The target is a flagellar protein from Bacillota, possibly a single domain of it: MLHQQAQKQQGVKLSAHAQKRLQQRDIVLGEADMAKINKAVQQAADKGAKDSLLLYGDMALIASVKNKTVVTAMDGQSMKDHVFTNIDSAVVIK

The starting antibody Fv, with heavy (H:) and light (L:) chains each numbered sequentially and target residues left unprefixed: VH: QVQLLESGAELARPGASVKLSCKASGYDFALFSMQWVRQRPGQGLEWIGAILPIVDLIRYSQKFKGKATLTADTSSSTASMQLSSLASEDSAVYYCARILQFTSYWGQGTSVTVSS VL: DIQMTQSPSSLSASLGGKVTITCKANQDIDDDLAWYQHKPGKGPRLLIYYASNLQSGISSRFSGSGSGRDYSFSISNLEPEDAATYYCLQLDSYPRTFGGGTKLEIK

In silico complex, binder last:
Amino acid sequence: MLHQQAQKQQGVKLSAHAQKRLQQRDIVLGEADMAKINKAVQQAADKGAKDSLLLYGDMALIASVKNKTVVTAMDGQSMKDHVFTNIDSAVVIK
Amino acid sequence: QVQLLESGAELARPGASVKLSCKASGYDFALFSMQWVRQRPGQGLEWIGAILPIVDLIRYSQKFKGKATLTADTSSSTASMQLSSLASEDSAVYYCARILQFTSYWGQGTSVTVSS
Amino acid sequence: DIQMTQSPSSLSASLGGKVTITCKANQDIDDDLAWYQHKPGKGPRLLIYYASNLQSGISSRFSGSGSGRDYSFSISNLEPEDAATYYCLQLDSYPRTFGGGTKLEIK
């Protein structure tokens, strides 16, 4: 744990809310998952996004690119039922 | 290179509808919001709305709800805006644009003229 | 919705001079403000992003500053091609909103 956290010190973090949403769905993000998410946030940053939609399998993540933080997580079917005030692009994580 | 190519000029009668199109190339169309902006003669720029095609997420300025309808066809990389119940105040140049925080690409503009 | 109040609505200035244009938001927009140049017959051109960053390929005669609700844009050493209408655009939230514009004439 300490070793993994040190390797990701510049990387994206999960908000408490995002962690709770993932736990509610029994989703555990491993080191490889977080590496892909970090890369996706960097891609959004390079393109000038402020807030980005990350599509990762059946999961949708809302990320603050400025704060390098996943703000919430949801399933893809819930996307149309939510108001996303600032999403101007998406990244598909394969 | 990112390019946005808008459809040609439109002449319409009051009460008619027109559909403007914007064909995108040079990027993954589905992953970026396409935005629409107009400029009436002698007036400033007005933001109309945006669509993010991959999830069909659409936002409108309050002024244009009921006037504009945004769609996107990812198979042809084309965003469209239908303007309904045209009136003389809808005469303007209409732009499509991909607007992000530090980059933007704009179409050349489509002139719509509404006259009796 | 966020309202952007841009001043002045028009101005005239001499070659080689300097002008400053302001935009005030009705709420904090966290530096999510862009400055655009618009000339007849062309699409708008991005000059400044995130309130103060010069877009690639844009002359350093253009500059932006400000924070919170209050933002300024300046053009130094005016050239004839600077005659245009200038707009601020807030990108903090949807709907996006433009300032009313400033028409700059070079005399």

Every structure and outcome here comes from computation, and no affinity has been measured.

What does H:I54N do in the first round? This CDR-H2 isoleucine rests against L55, in a strand of the target.

Result: The variant is predicted to bind far worse, and the starting design remains the incumbent. The model finds no reliable placement for the antibody. A polar amide is probably a poor partner for the greasy side chain of L55.

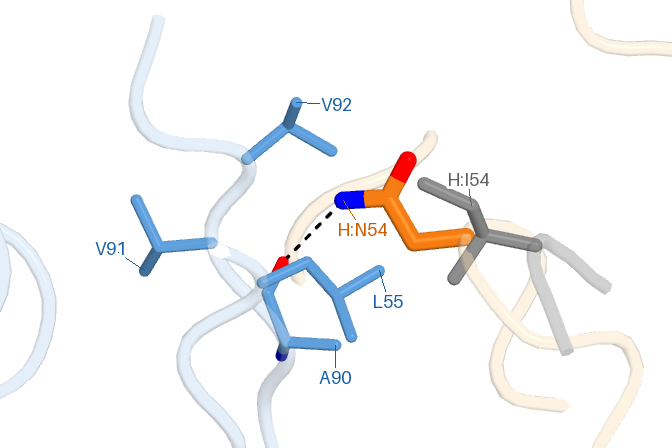
H:I54N near target L55, A90, V91 and V92, with the old side chain gray, the new one orange and target residues blue. The close-ups each come from a single predicted structure, whose polar contacts are dashed; a bond that most other predictions lack is treated as absent in the text.

How does H:D56Y fare? This aspartate, also in CDR-H2, has no consistent partner on the target.

Result: Predicted binding is about the same, so the substitution is dropped. Tyrosine finds no partner either, and H:F102 in CDR-H3 loses touch with D46 at little apparent cost.

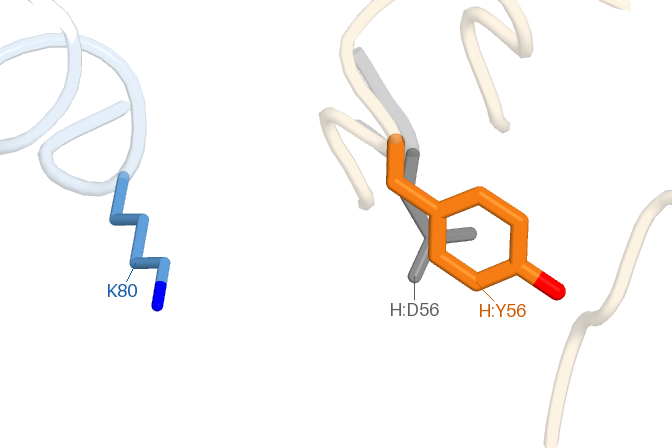
H:D56Y near target K80.

What about L:Q55L, at a CDR-L2 glutamine that makes no lasting contact with the target?

Result: The variant matches the incumbent in silico and is set aside. Leucine stays out of the interface too. Elsewhere H:L100 meets G48 and L:Y94 hydrogen-bonds to D88, without a clear benefit.

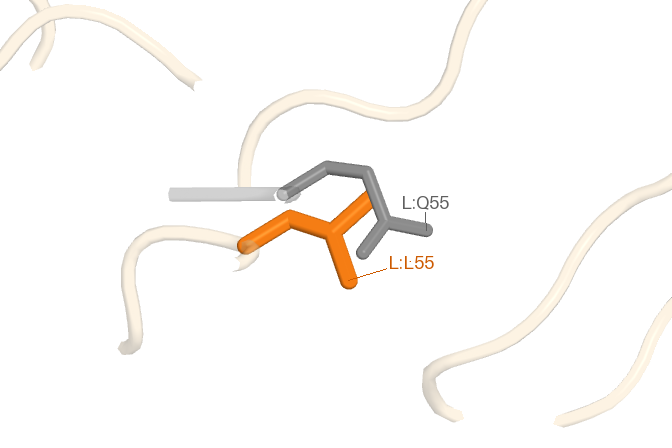
L:Q55L, with no target residue close enough to draw.

What happens with L:D92E? This CDR-L3 aspartate forms a salt bridge with K50 and hydrogen-bonds to N86 through its backbone.

Result: By the model, binding is about as likely as before, and aspartate stays. Glutamate preserves both interactions, suggesting that the flexible lysine accommodates an acid of either length.

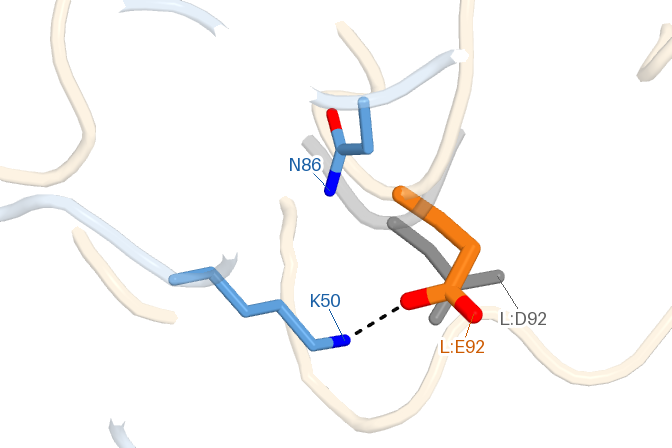
L:D92E with target K50 and N86.

How do H:L57P, L:D30N and L:S93A work together? H:L57 in CDR-H2 leans on F84, L:D30 in CDR-L1 forms a salt bridge with K66, and L:S93 in CDR-L3 grazes N86.

Result: The combination underperforms in silico and is discarded. No dependable bound structure emerges. Proline may distort CDR-H2, and asparagine lacks the charge to pair with K66, but this round cannot separate the substitutions.

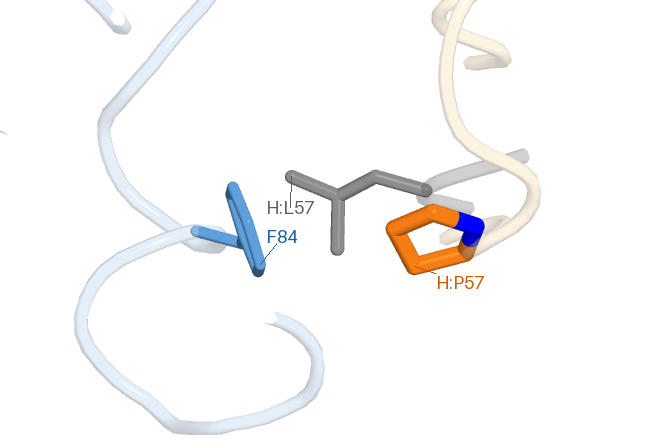
H:L57P near target F84.

What comes of H:R59S? The arginine reaches from CDR-H2 to hydrogen-bond with the backbone of I87.

Result: The variant is predicted to bind better and becomes the incumbent. Serine has no steady contact here, but H:S33 now hydrogen-bonds to the I87 backbone, H:L57 settles against I87, and H:L52 reaches L53. The bulky arginine may have kept its neighbors from fitting closely.

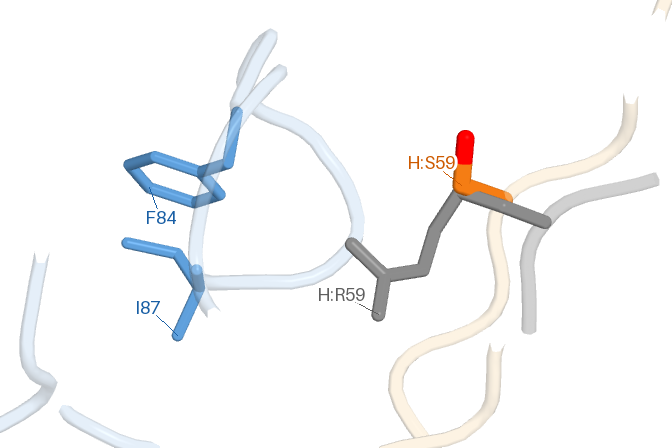
H:R59S with target F84 and I87.

And L:R96Y? This CDR-L3 arginine began with a hydrogen bond to N86 and a salt bridge to D88, but in the incumbent it only brushes them.

Result: The model makes this design more likely to bind, so tyrosine is carried forward. It merely skims D88, and L:D92 loses its salt bridge with K50, so the contacts do not explain the gain. Removing a poorly paired charge is one possibility.

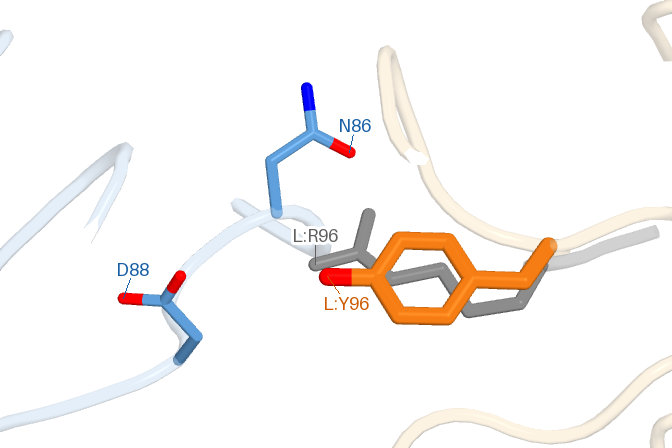
L:R96Y with target N86 and D88.

What is the effect of L:S93T, where the serine makes glancing contact with N86?

Result: There is no real change in predicted binding, and the incumbent stands. Threonine hydrogen-bonds to N86, but such a bond may do little more than replace one with water.

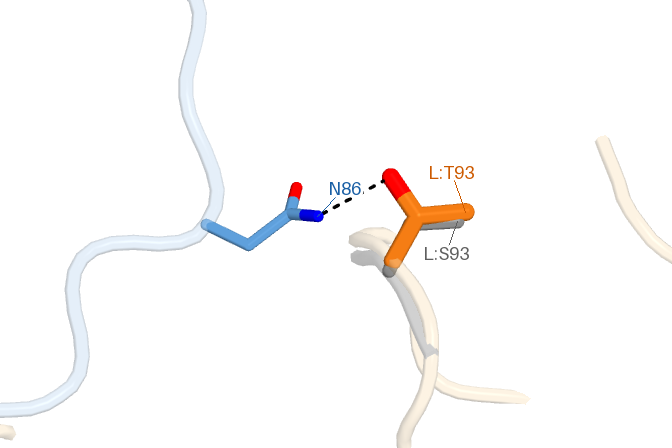
L:S93T beside target N86.

How does L:D92E behave in the current background? The aspartate now holds K50 through a backbone hydrogen bond alone.

Result: It runs level with the incumbent in silico and is not kept. Glutamate retains that bond and restores the salt bridge, while H:D56 pairs with K80. These added charge pairs seem to be worth little.

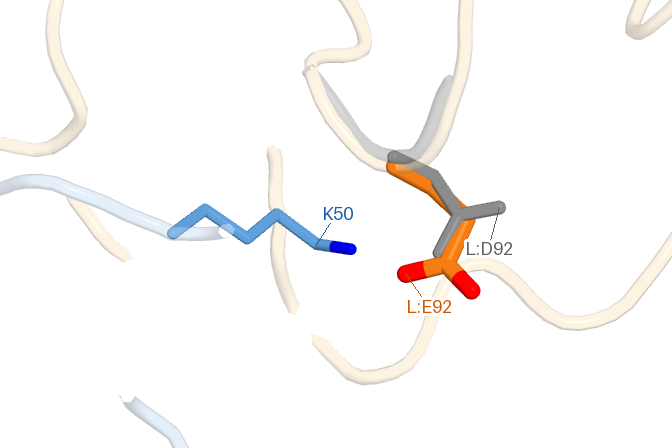
L:D92E beside target K50.

What does H:L57V change? At this point the leucine lies against I87.

Result: The variant is predicted to bind about as well, and leucine remains. Valine contacts F84 instead, and H:S59 hydrogen-bonds to the F84 backbone. Either aliphatic side chain appears to suit this hydrophobic stretch of loop.

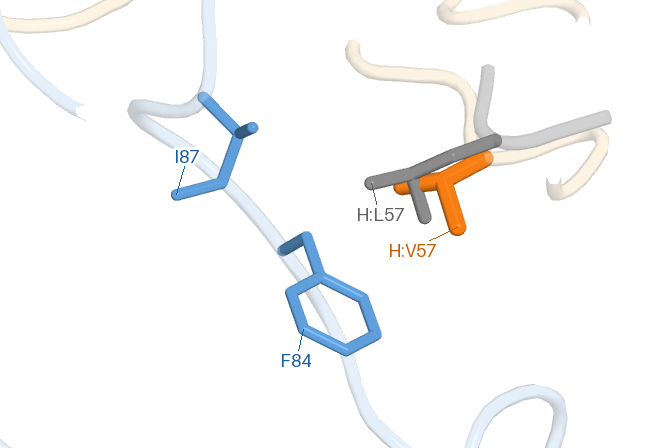
H:L57V with target F84 and I87.

What follows from combining L:D32T, L:L91T and L:S93T? L:D32 in CDR-L1 presses against K50 and forms salt bridges with it and K66. In CDR-L3, L:L91 lightly touches K50, as L:S93 does N86.

Result: The trio outperforms the incumbent in silico and replaces it. L:T32 still lies against K50, the other threonines make only faint contact, and L:D92 regains its salt bridge with K50. Perhaps these lysines are better served by a less crowded set of acids. L:S93T was neutral alone, which points toward the other substitutions or the combination, but none can take individual credit.

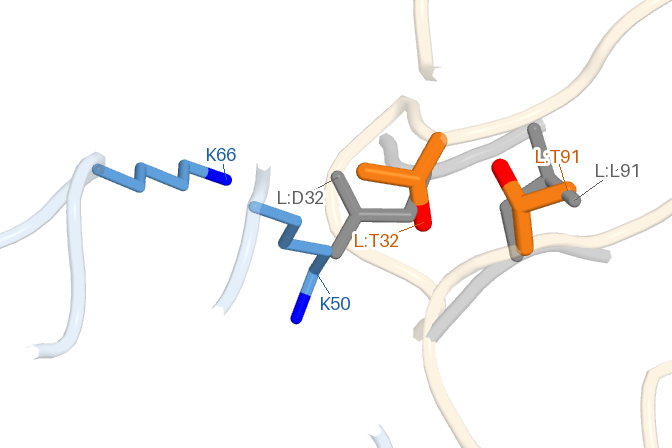
L:D32T and L:L91T with target K50 and K66.

How does the design respond to H:L31S, H:F32G and H:D56L? In CDR-H1, H:L31 sits against A90 and shares a backbone hydrogen bond with it, while H:F32 lies against K47 and S89. H:D56 forms a salt bridge with K80.

Result: This design is far less likely to bind, by the model, and is abandoned. Serine keeps the A90 contacts, but glycine only grazes D88, and H:L56 has no stable partner. H:S33 also loses its bond to I87, H:L52 leaves L53, and H:V55 leaves M79. Losing the aromatic ring and loosening the loop is a plausible cause, though the other substitutions may contribute.

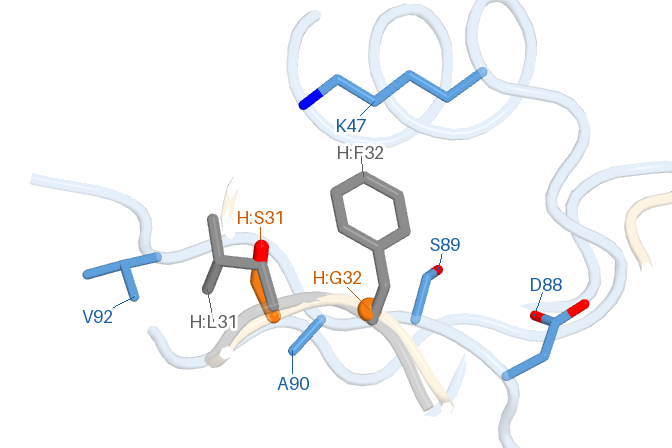
H:L31S and H:F32G with target K47, D88, S89, A90 and V92.

What does L:Q55K bring? The glutamine still has no regular contact with the target.

Result: Predicted binding is essentially unchanged, so glutamine stays. Like leucine before it, lysine engages nothing, which suggests the position lies outside the interface.

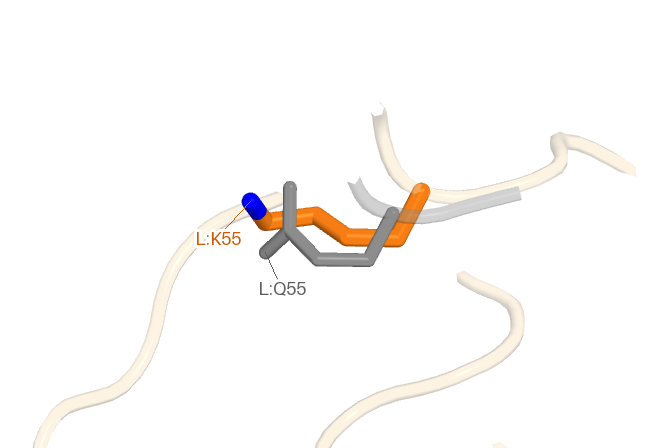
L:Q55K, with no target residue near enough to show.

What about H:S33K? This CDR-H1 serine nestles against D88, pairs with it backbone to backbone, and hydrogen-bonds to the backbone of I87.

Result: The variant is predicted to bind worse and is dropped. Lysine keeps those interactions, adds contact with I87 and bonds to the T85 backbone, but forms no salt bridge with D88. Meanwhile H:L52 parts from L53 and A90, and L:Y94 loses its bond to the I87 backbone. The long side chain probably displaces its neighbors.

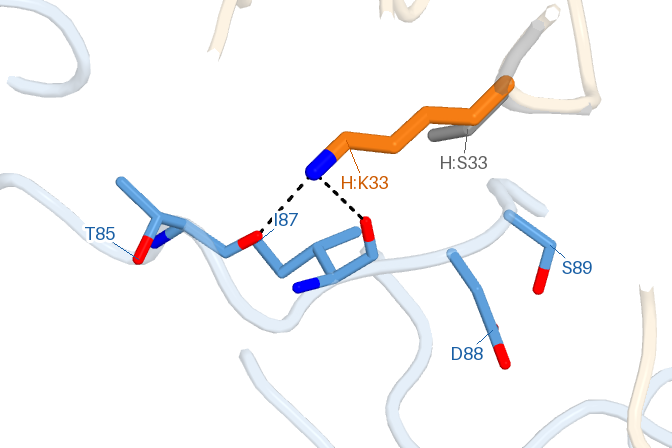
H:S33K with target T85, I87, D88 and S89.

How does H:I54T fare? The isoleucine still rests against L55.

Result: It underperforms in silico, and isoleucine is retained. Threonine touches A90 instead of L55, and L:T93 moves against N86. Threonine is branched like isoleucine but smaller and polar, so, together with the asparagine result, this suggests that L55 needs a sizeable nonpolar partner.

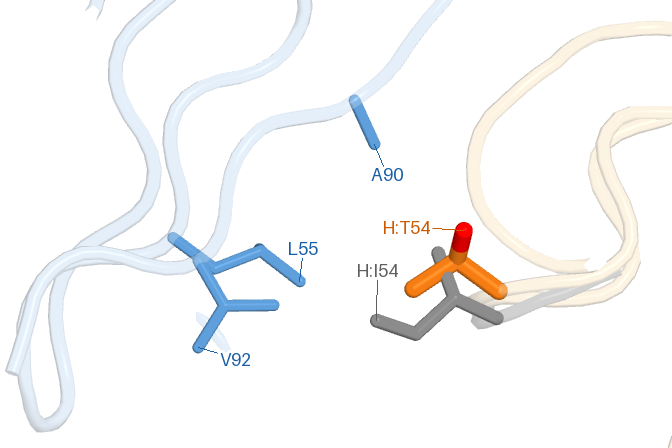
H:I54T with target L55, A90 and V92.

The best design overall carries H:R59S, L:D32T, L:L91T, L:S93T and L:R96Y, and is predicted to bind far better than the start, with a confidently modelled interface: VH: QVQLLESGAELARPGASVKLSCKASGYDFALFSMQWVRQRPGQGLEWIGAILPIVDLISYSQKFKGKATLTADTSSSTASMQLSSLASEDSAVYYCARILQFTSYWGQGTSVTVSS VL: DIQMTQSPSSLSASLGGKVTITCKANQDIDDTLAWYQHKPGKGPRLLIYYASNLQSGISSRFSGSGSGRDYSFSISNLEPEDAATYYCLQTDTYPYTFGGGTKLEIK

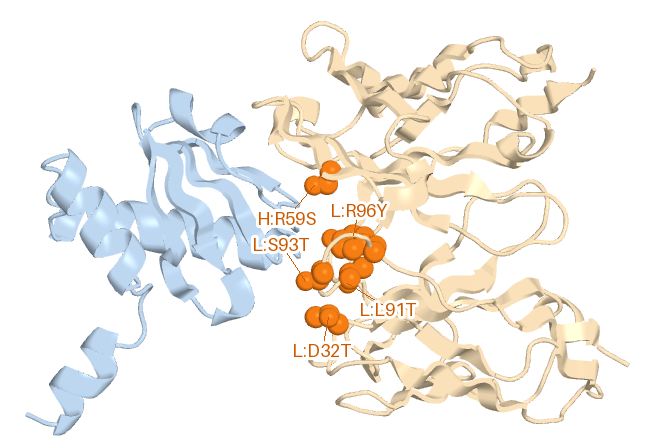
The final complex, with the target pale blue, the binder pale orange and side chains that differ from the start as orange spheres.

The predictions favor a binder that lies closely along the target from F84 to A90 and covers the hydrophobic strand residues L53 and L55. H:L31 and H:S33 supply backbone hydrogen bonds, with aromatic H:F32 between them. CDR-H2 supplies nonpolar side chains: H:L52, H:V55, isoleucine at H:54, and leucine or valine at H:57. Serine is preferred to a long basic residue at both H:33 and H:59, and tyrosine to arginine at L:96.

H:L100, H:Q101 and H:F102 cover the region from D46 to K50, and L:Y94 holds T85 to I87, though none was varied. Acids at L:30 and L:92 meet K66 and K50, with either length tolerated at L:92, and the threonines at L:32, L:91 and L:93 are favored as a set.

The model argues against polar residues at H:54 and, less certainly because they came with other substitutions, against glycine at H:32 and proline at H:57. Adding a hydrogen bond or salt bridge does not by itself improve predicted binding, and this target seems to reward a close, uncrowded fit instead.